Side-chain choices in a minibinder for phenylacetic acid degradation B

A loop tryptophan is the most distinctive residue of this site on the target, the bacterial protein phenylacetic acid degradation B. Nearby lie a loop methionine, a proline and a helix bearing small residues and another methionine.

Target sequence: MGLVTQKTARNTMDWDYFEVFAREELDGPLFHLGSVSAPNRAAAVGQARMVYSEKPWVEMCICPRVEVIPVISVNDMIGIA

Starting 74-residue binder: SRERAELIRRFEEALALAARVKDEEKSRLFRDMLGSLRDAFRENPNPSREQIEPIRPIVERARRTLEEAIRREQ

In silico complex, binder last:
């Protein structure tokens, strides 16, 4: 009896979503601008800077979408039964 | 595929532009982004259209931005 293994042909491209945040002022709020899809953090950083370049942001950061925890979502109303 | 090869060529052209930009922060930012994207496509011999099409406008926008930066530095 052999060892049971699962083998899936791996696609060499594995992309994640990154949420993009920025603020206009040192004391201002950090706004969620949108997201980018990228194969790694370096690409995500560049894409975020380029896509959301319309204002002279004083700070911009990104967060992998998988680390974002929803607290209230648009589907909460549907789930009430 | 033809679309993959063309996209990689566009990344390489944009990387050459990034190397010409004197602003080191901008040059490094674009080299990191473009290099990462190029390498991702080099490692995937059969990218789907869903992987290619969102990136096509990104590399085109990067090219235009880098050309403008080079022009402003002249």

The binder meets the site mainly through its second and third helices. Each candidate is compared with the working design, the best so far, and residues belong to the binder unless marked as the target's. All structures and verdicts here come from computation, not from measurement.

1. How does p.Met33Tyr + p.Arg61Trp compare with the start? Prediction: It is a poorer predicted binder. Met33, in helix 2, lies against target Ala43, Gly46, Gln47 and Met50, while Arg61, in helix 3, hydrogen-bonds to the target Met50 backbone. The candidate cannot be placed reliably. Rigid rings may fit less well than these flexible chains.

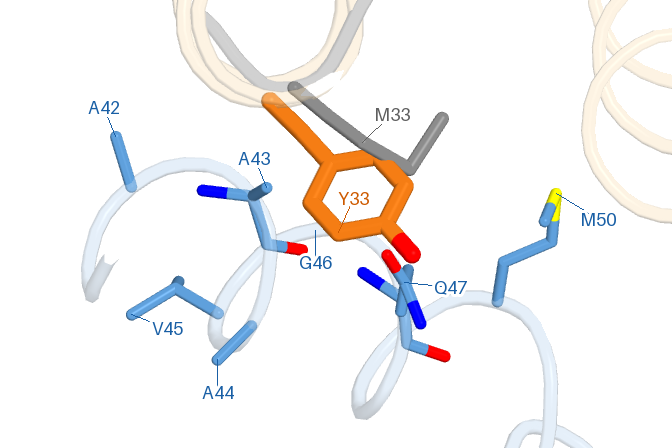
Mutation p.Met33Tyr is overlaid on the earlier pose near target Ala43, Gly46 and Met50, with the old side chain gray, the new orange and target residues blue. Here and below, any dashes link polar atoms that lie close in one sampled model; the discussion ignores those that don't recur across predictions.

2. What follows from p.Leu29Glu + p.Met33Thr? Prediction: The pair is computed to be unfavorable. Leu29, in helix 2, covers target Val45, Gly46 and Arg49. The new arrangement is uncertain, but a charge here and a shorter residue at 33 plausibly sacrifice nonpolar packing along the target helix.

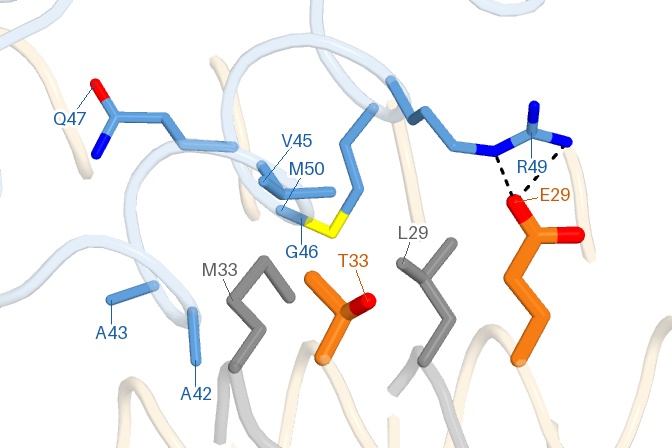
Mutations p.Leu29Glu + p.Met33Thr appear with target Gly46, Arg49 and Met50.

3. What does p.Glu25Asp + p.Leu37His do? Prediction: Modelled binding is about the same, and the start is retained. Neither acid at 25 makes a lasting contact. In helix 2, His37 keeps leucine's contacts with target Trp15, Pro39 and Ala43 and adds a hydrogen bond to target Gln47, while Leu29 loses target Val45. The cost of burying a polar ring may offset the new bond.

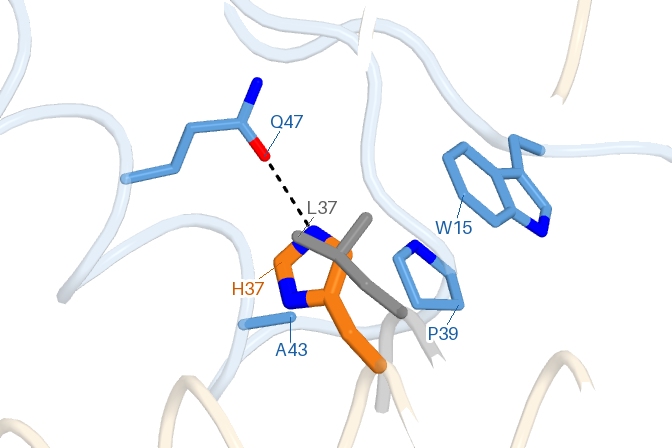
Mutation p.Leu37His is shown among target Trp15, Pro39, Ala43 and Gln47.

4. How does p.Leu29Phe + p.Phe30Arg + p.Gln51Ile fare? Prediction: It is predicted to weaken binding. Beforehand, Leu29 rests on the target helix, Phe30 grazes target Met50, and Gln51, in helix 3, meets target Met13. No dependable model of the new contacts emerges, so the cause is unresolved.

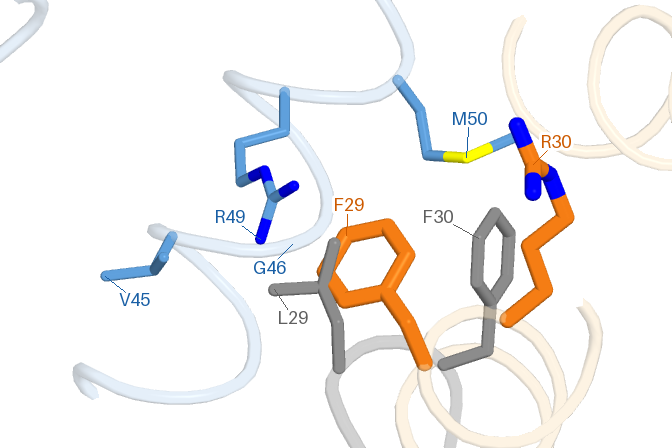
Target Val45, Gly46, Arg49 and Met50 accompany p.Leu29Phe + p.Phe30Arg.

5. What is the effect of p.Asp32Leu + p.Met33Tyr? Prediction: The result is a predicted loss. Asp32 only brushes target Ala42, whereas Met33 is central to the interface. The candidate's placement is unclear. Both Tyr33 candidates lose ground, suggesting that methionine suits this surface better, although neither tests tyrosine alone.

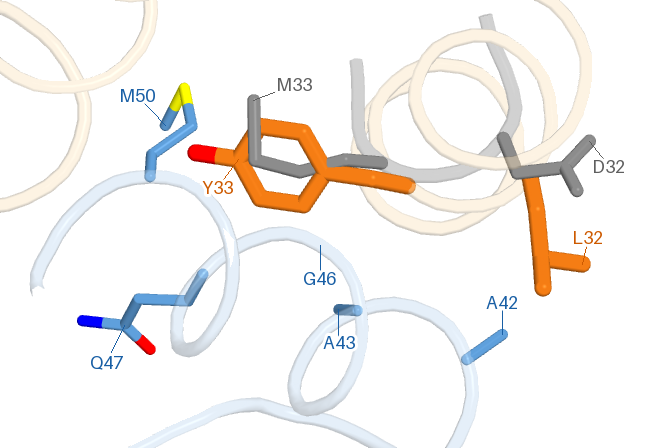
Mutations p.Asp32Leu + p.Met33Tyr are drawn with target Ala42, Gly46 and Met50.

6. What happens with p.Asn44Phe alone? Prediction: It is computed to be favorable and becomes the working design. This loop position touches target Met13 before and after, and an aromatic ring is probably a better partner for methionine than a polar amide. Elsewhere, Ile55 reaches target Met13 and Arg61 gains packing and a backbone hydrogen bond with target Val51, while Ile58 loses target Met50.

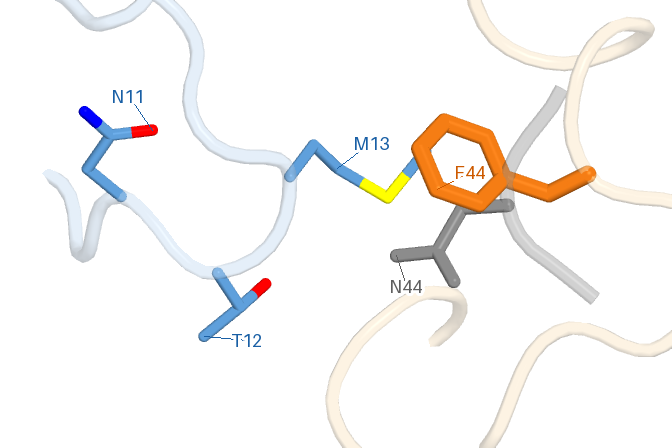
Mutation p.Asn44Phe is shown beside target Asn11, Thr12 and Met13.

7. Where does p.Ala40Gly + p.Ile58Met + p.Arg61Pro rank? Prediction: It is a much poorer predicted binder. In the working design, Ala40 touches target Trp15 and Pro39, Ile58 meets target Gln47, and Arg61 bonds to the backbone of target Met50 and Val51. The new geometry is undetermined, but proline cannot donate those bonds, and both it and glycine may destabilize their helices.

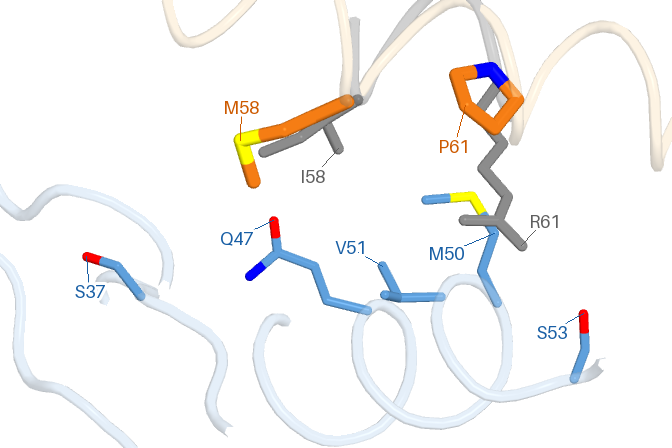
Mutations p.Ile58Met + p.Arg61Pro are superimposed on the earlier pose near target Gln47, Met50 and Val51.

8. Does p.Ser36Val change anything? Prediction: It brings a large predicted loss. Ser36, in helix 2, hydrogen-bonds to target Asn40, and with valine the binder has no trustworthy placement. The missing hydroxyl, the added branching or both could be responsible.

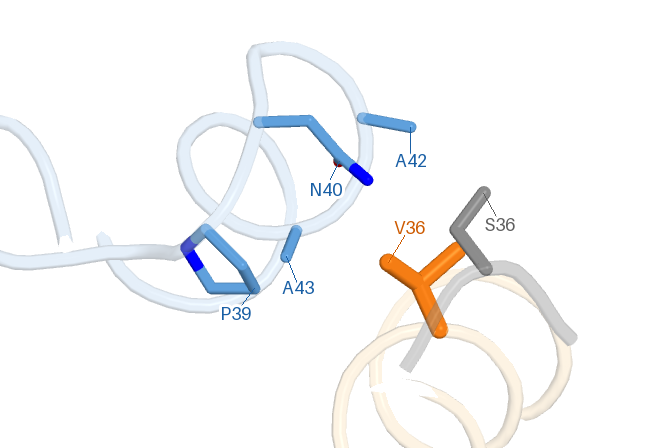
Target Pro39, Asn40, Ala42 and Ala43 are drawn around p.Ser36Val.

9. What comes of p.Ala40Leu + p.Gln51Phe + p.Arg61Tyr? Prediction: The set is computed to be strongly unfavorable. It alters the residues facing target Trp15 and Pro39, target Met13, and target Met50 and Val51, respectively. Losing arginine's hydrogen bonds may contribute, but the new contacts are too uncertain to say.

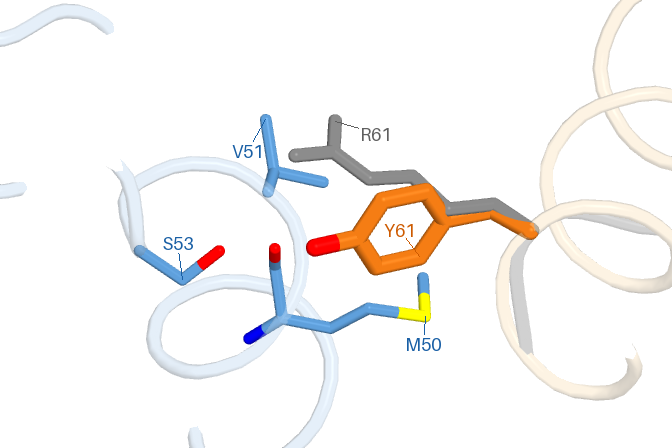
Mutation p.Arg61Tyr is laid over the earlier pose beside target Met50, Val51 and Ser53.

10. How does p.Pro54Ile + p.Ile58Leu compare? Prediction: It is a better predicted binder, and both mutations carry forward. Pro54 only skims target Thr12, whereas Ile54 sits against it. That target residue also gains packing from Glu50 and a backbone hydrogen bond with Gln51. Leu58 trades isoleucine's packing on target Gln47 for light contact with target Gln47 and Met50. Removing proline may also steady helix 3, though neither mutation is tested separately.

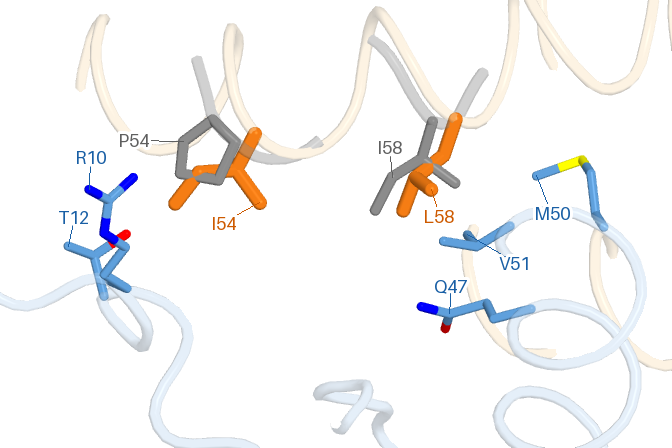
Mutations p.Pro54Ile + p.Ile58Leu appear with target Thr12, Gln47 and Met50.

11. What does p.Glu25Asp + p.Leu37Ala + p.Ile55Ser do? Prediction: It is predicted to weaken binding greatly. Glu25 now forms a salt bridge with target Arg49, which Asp25 lacks. Leu37 contacts target Trp15, Pro39, Ala43 and Gln47, but Ala37 just grazes the proline. Ile55 covers target Met13 and Trp15, but Ser55 scarcely reaches the tryptophan. The binder shifts and loses contacts with target Thr12, perhaps because the shorter chains leave the interface underfilled.

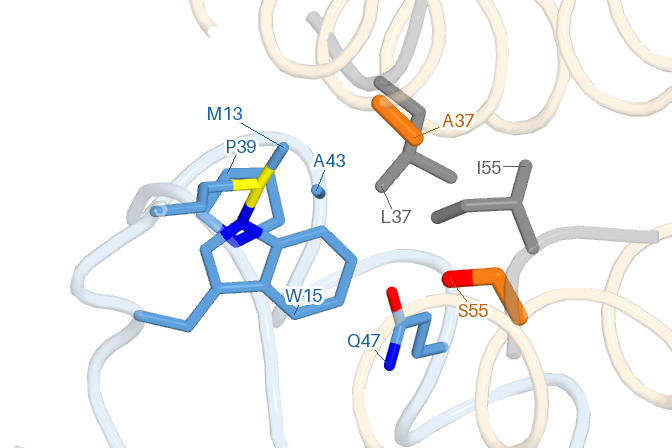
Target Met13, Trp15 and Pro39 are shown with p.Leu37Ala + p.Ile55Ser.

12. What is the effect of p.Ala40Asp? Prediction: It is computed to be roughly neutral and is not kept. Alanine rests on target Trp15 and Pro39. Aspartate keeps the proline contact, hydrogen-bonds to the tryptophan and forms a salt bridge with target Arg10. Phe44 and Leu58 also gain contacts, but losses at target Thr12 and Met13 may cancel the benefit.

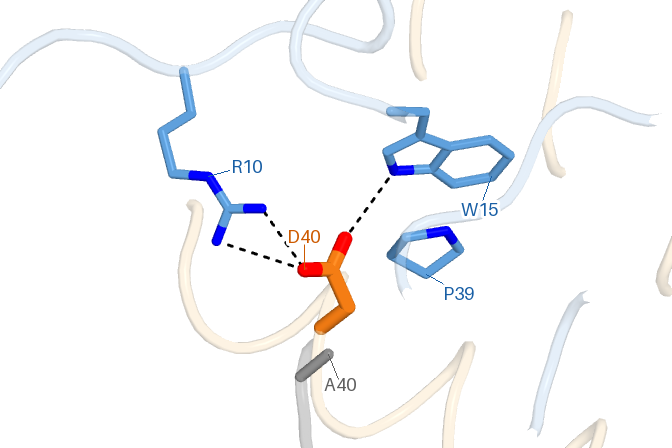
Mutation p.Ala40Asp is drawn with target Arg10, Trp15 and Pro39.

13. How does p.Ser36Pro + p.Ala40Tyr + p.Arg61Lys fare? Prediction: The predicted loss is large. Ser36 bonds to target Asn40, Ala40 adjoins target Trp15, and Arg61 bonds to target Met50 and Ser53. The replacements cannot be located with confidence. Proline may distort helix 2, and lysine may not reproduce arginine's bonding.

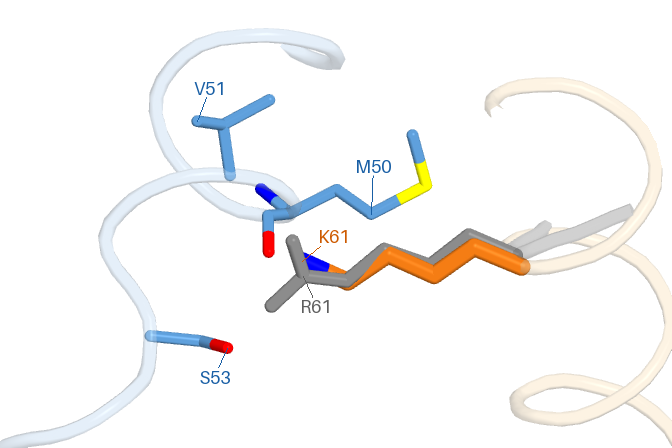
Mutation p.Arg61Lys is overlaid on the earlier pose with target Met50, Val51 and Ser53.

14. What follows from p.Leu37Gln + p.Leu58Lys? Prediction: This is a far poorer predicted binder. Leu37 nestles against target Trp15, Pro39, Ala43 and Gln47, while Leu58 lightly touches target Gln47 and Met50. No reliable arrangement results. Since His37 is tolerated, polarity at 37 alone is an unlikely explanation. Glutamine may fill the space poorly, or lysine's charge may be costly.

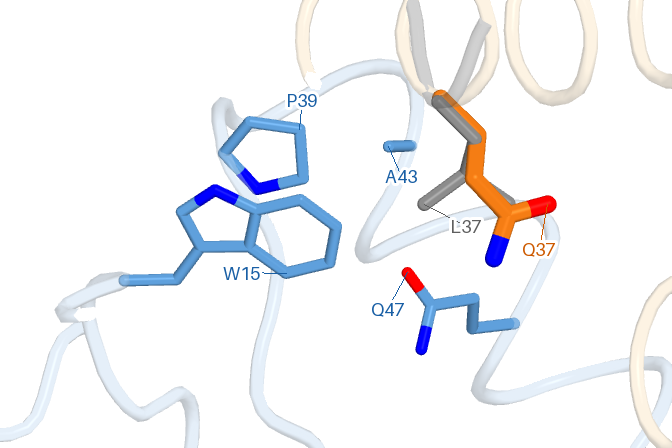
Mutation p.Leu37Gln is superimposed on the earlier pose among target Trp15, Pro39, Ala43 and Gln47.

15. Where does p.Ala40Phe + p.Phe44Thr + p.Ile55Ala rank? Prediction: It is a predicted gain and becomes the working design. Phe40 extends alanine's contacts with target Trp15 and Pro39 to target Met13. Thr44 still touches that methionine, while Ala55 gives up isoleucine's packing. Phe41 and Gln51 gain target Trp15, and Gln51 bonds to the target Met13 backbone, although the Glu25 salt bridge and contacts with target Val45 and Thr12 disappear. Redistributing bulk may improve the fit around the target loop, but the credit belongs to the set.

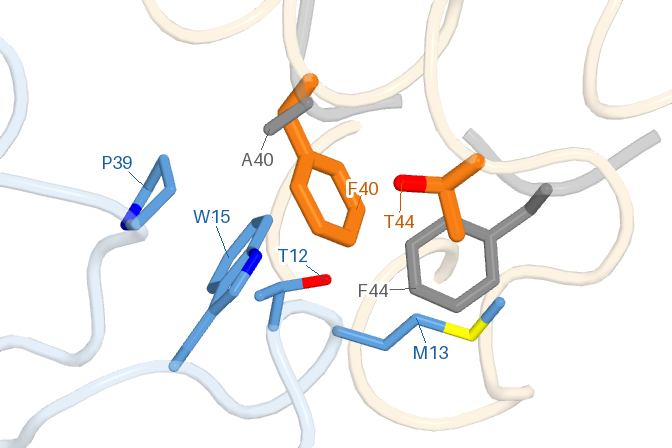
Mutations p.Ala40Phe + p.Phe44Thr appear beside target Met13, Trp15 and Pro39.

16. What happens with p.Ser36Thr + p.Phe40Met + p.Ala62Val? Prediction: It is computed to be highly unfavorable. Ser36 meets target Asn40 and Ala43, Phe40 spans target Met13, Trp15 and Pro39, and Ala62 brushes target Met50. The new contacts are uncertain. Threonine keeps a hydroxyl but branches like valine, so crowding at 36 is possible, as is a cost from the other mutations.

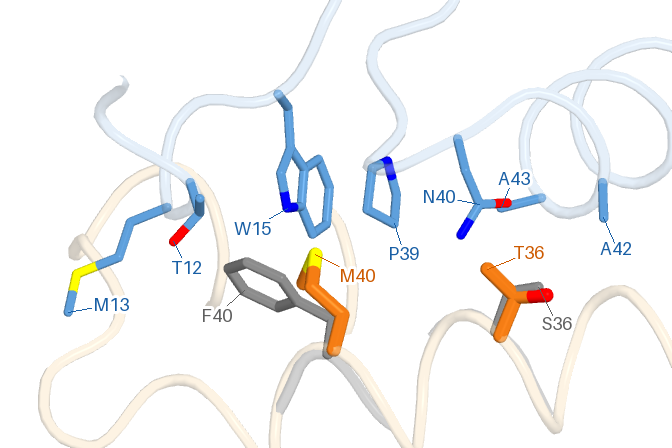
Mutations p.Ser36Thr + p.Phe40Met are laid over the earlier pose near target Trp15, Pro39 and Asn40.

17. What comes of p.Phe40Leu + p.Ile54Asn + p.Arg61Met? Prediction: It is predicted to weaken binding. Leu40 keeps target Met13 and Pro39 but misses target Trp15, which Asn54 touches as isoleucine does. Met61 lies against target Met50 and Val51 without arginine's hydrogen bonds. Nearby, Phe41 trades target Trp15 for target Met13. Lost aromatic packing and lost bonds may both matter.

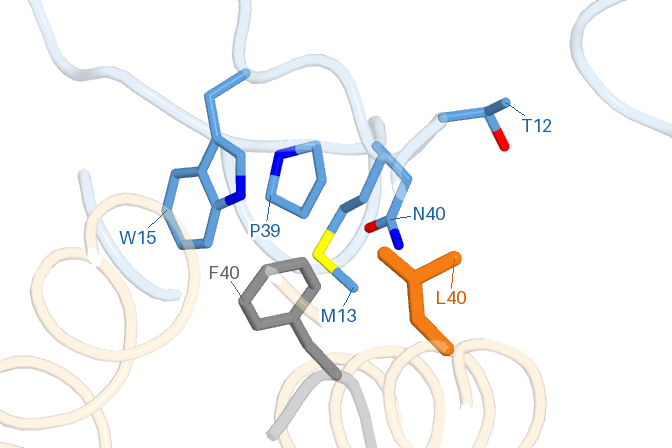
Mutation p.Phe40Leu is shown with target Met13, Trp15 and Pro39.

The best design overall is candidate 15, a far better predicted binder than the start, with a confidently modelled interface. It carries p.Ala40Phe + p.Asn44Thr + p.Pro54Ile + p.Ile55Ala + p.Ile58Leu.

Final sequence: SRERAELIRRFEEALALAARVKDEEKSRLFRDMLGSLRDFFRETPNPSREQIEIARPLVERARRTLEEAIRREQ

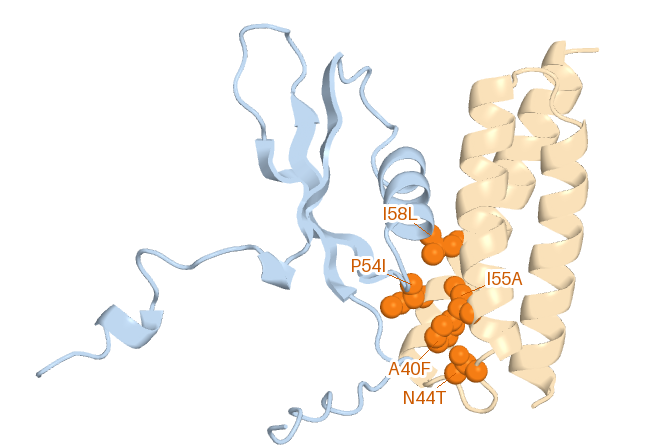
The whole final complex shows the target in pale blue, the binder in pale orange and side chains that differ from the start as orange spheres.

The predictions favor a binder that surrounds target Trp15 and its neighbors with nonpolar and aromatic side chains: Leu37, Phe40, Phe41 and Ile54, with Thr44 beside target Met13. Along the target helix, they favor hydrophobic cover from Leu29, Phe30, a flexible Met33 and Leu58. The preferred polar anchors are a small Ser36 for target Asn40, Gln51 for the target Met13 backbone, and Arg61 for the target Met50 backbone and target Ser53.

Extra polar bonds at 37 or 40 bring no net predicted gain. The clearest thing to avoid is valine at 36. Combined mutations also argue, less directly, against proline at 36 or 61, replacing Met33 or Arg61, and trimming Leu37 to alanine.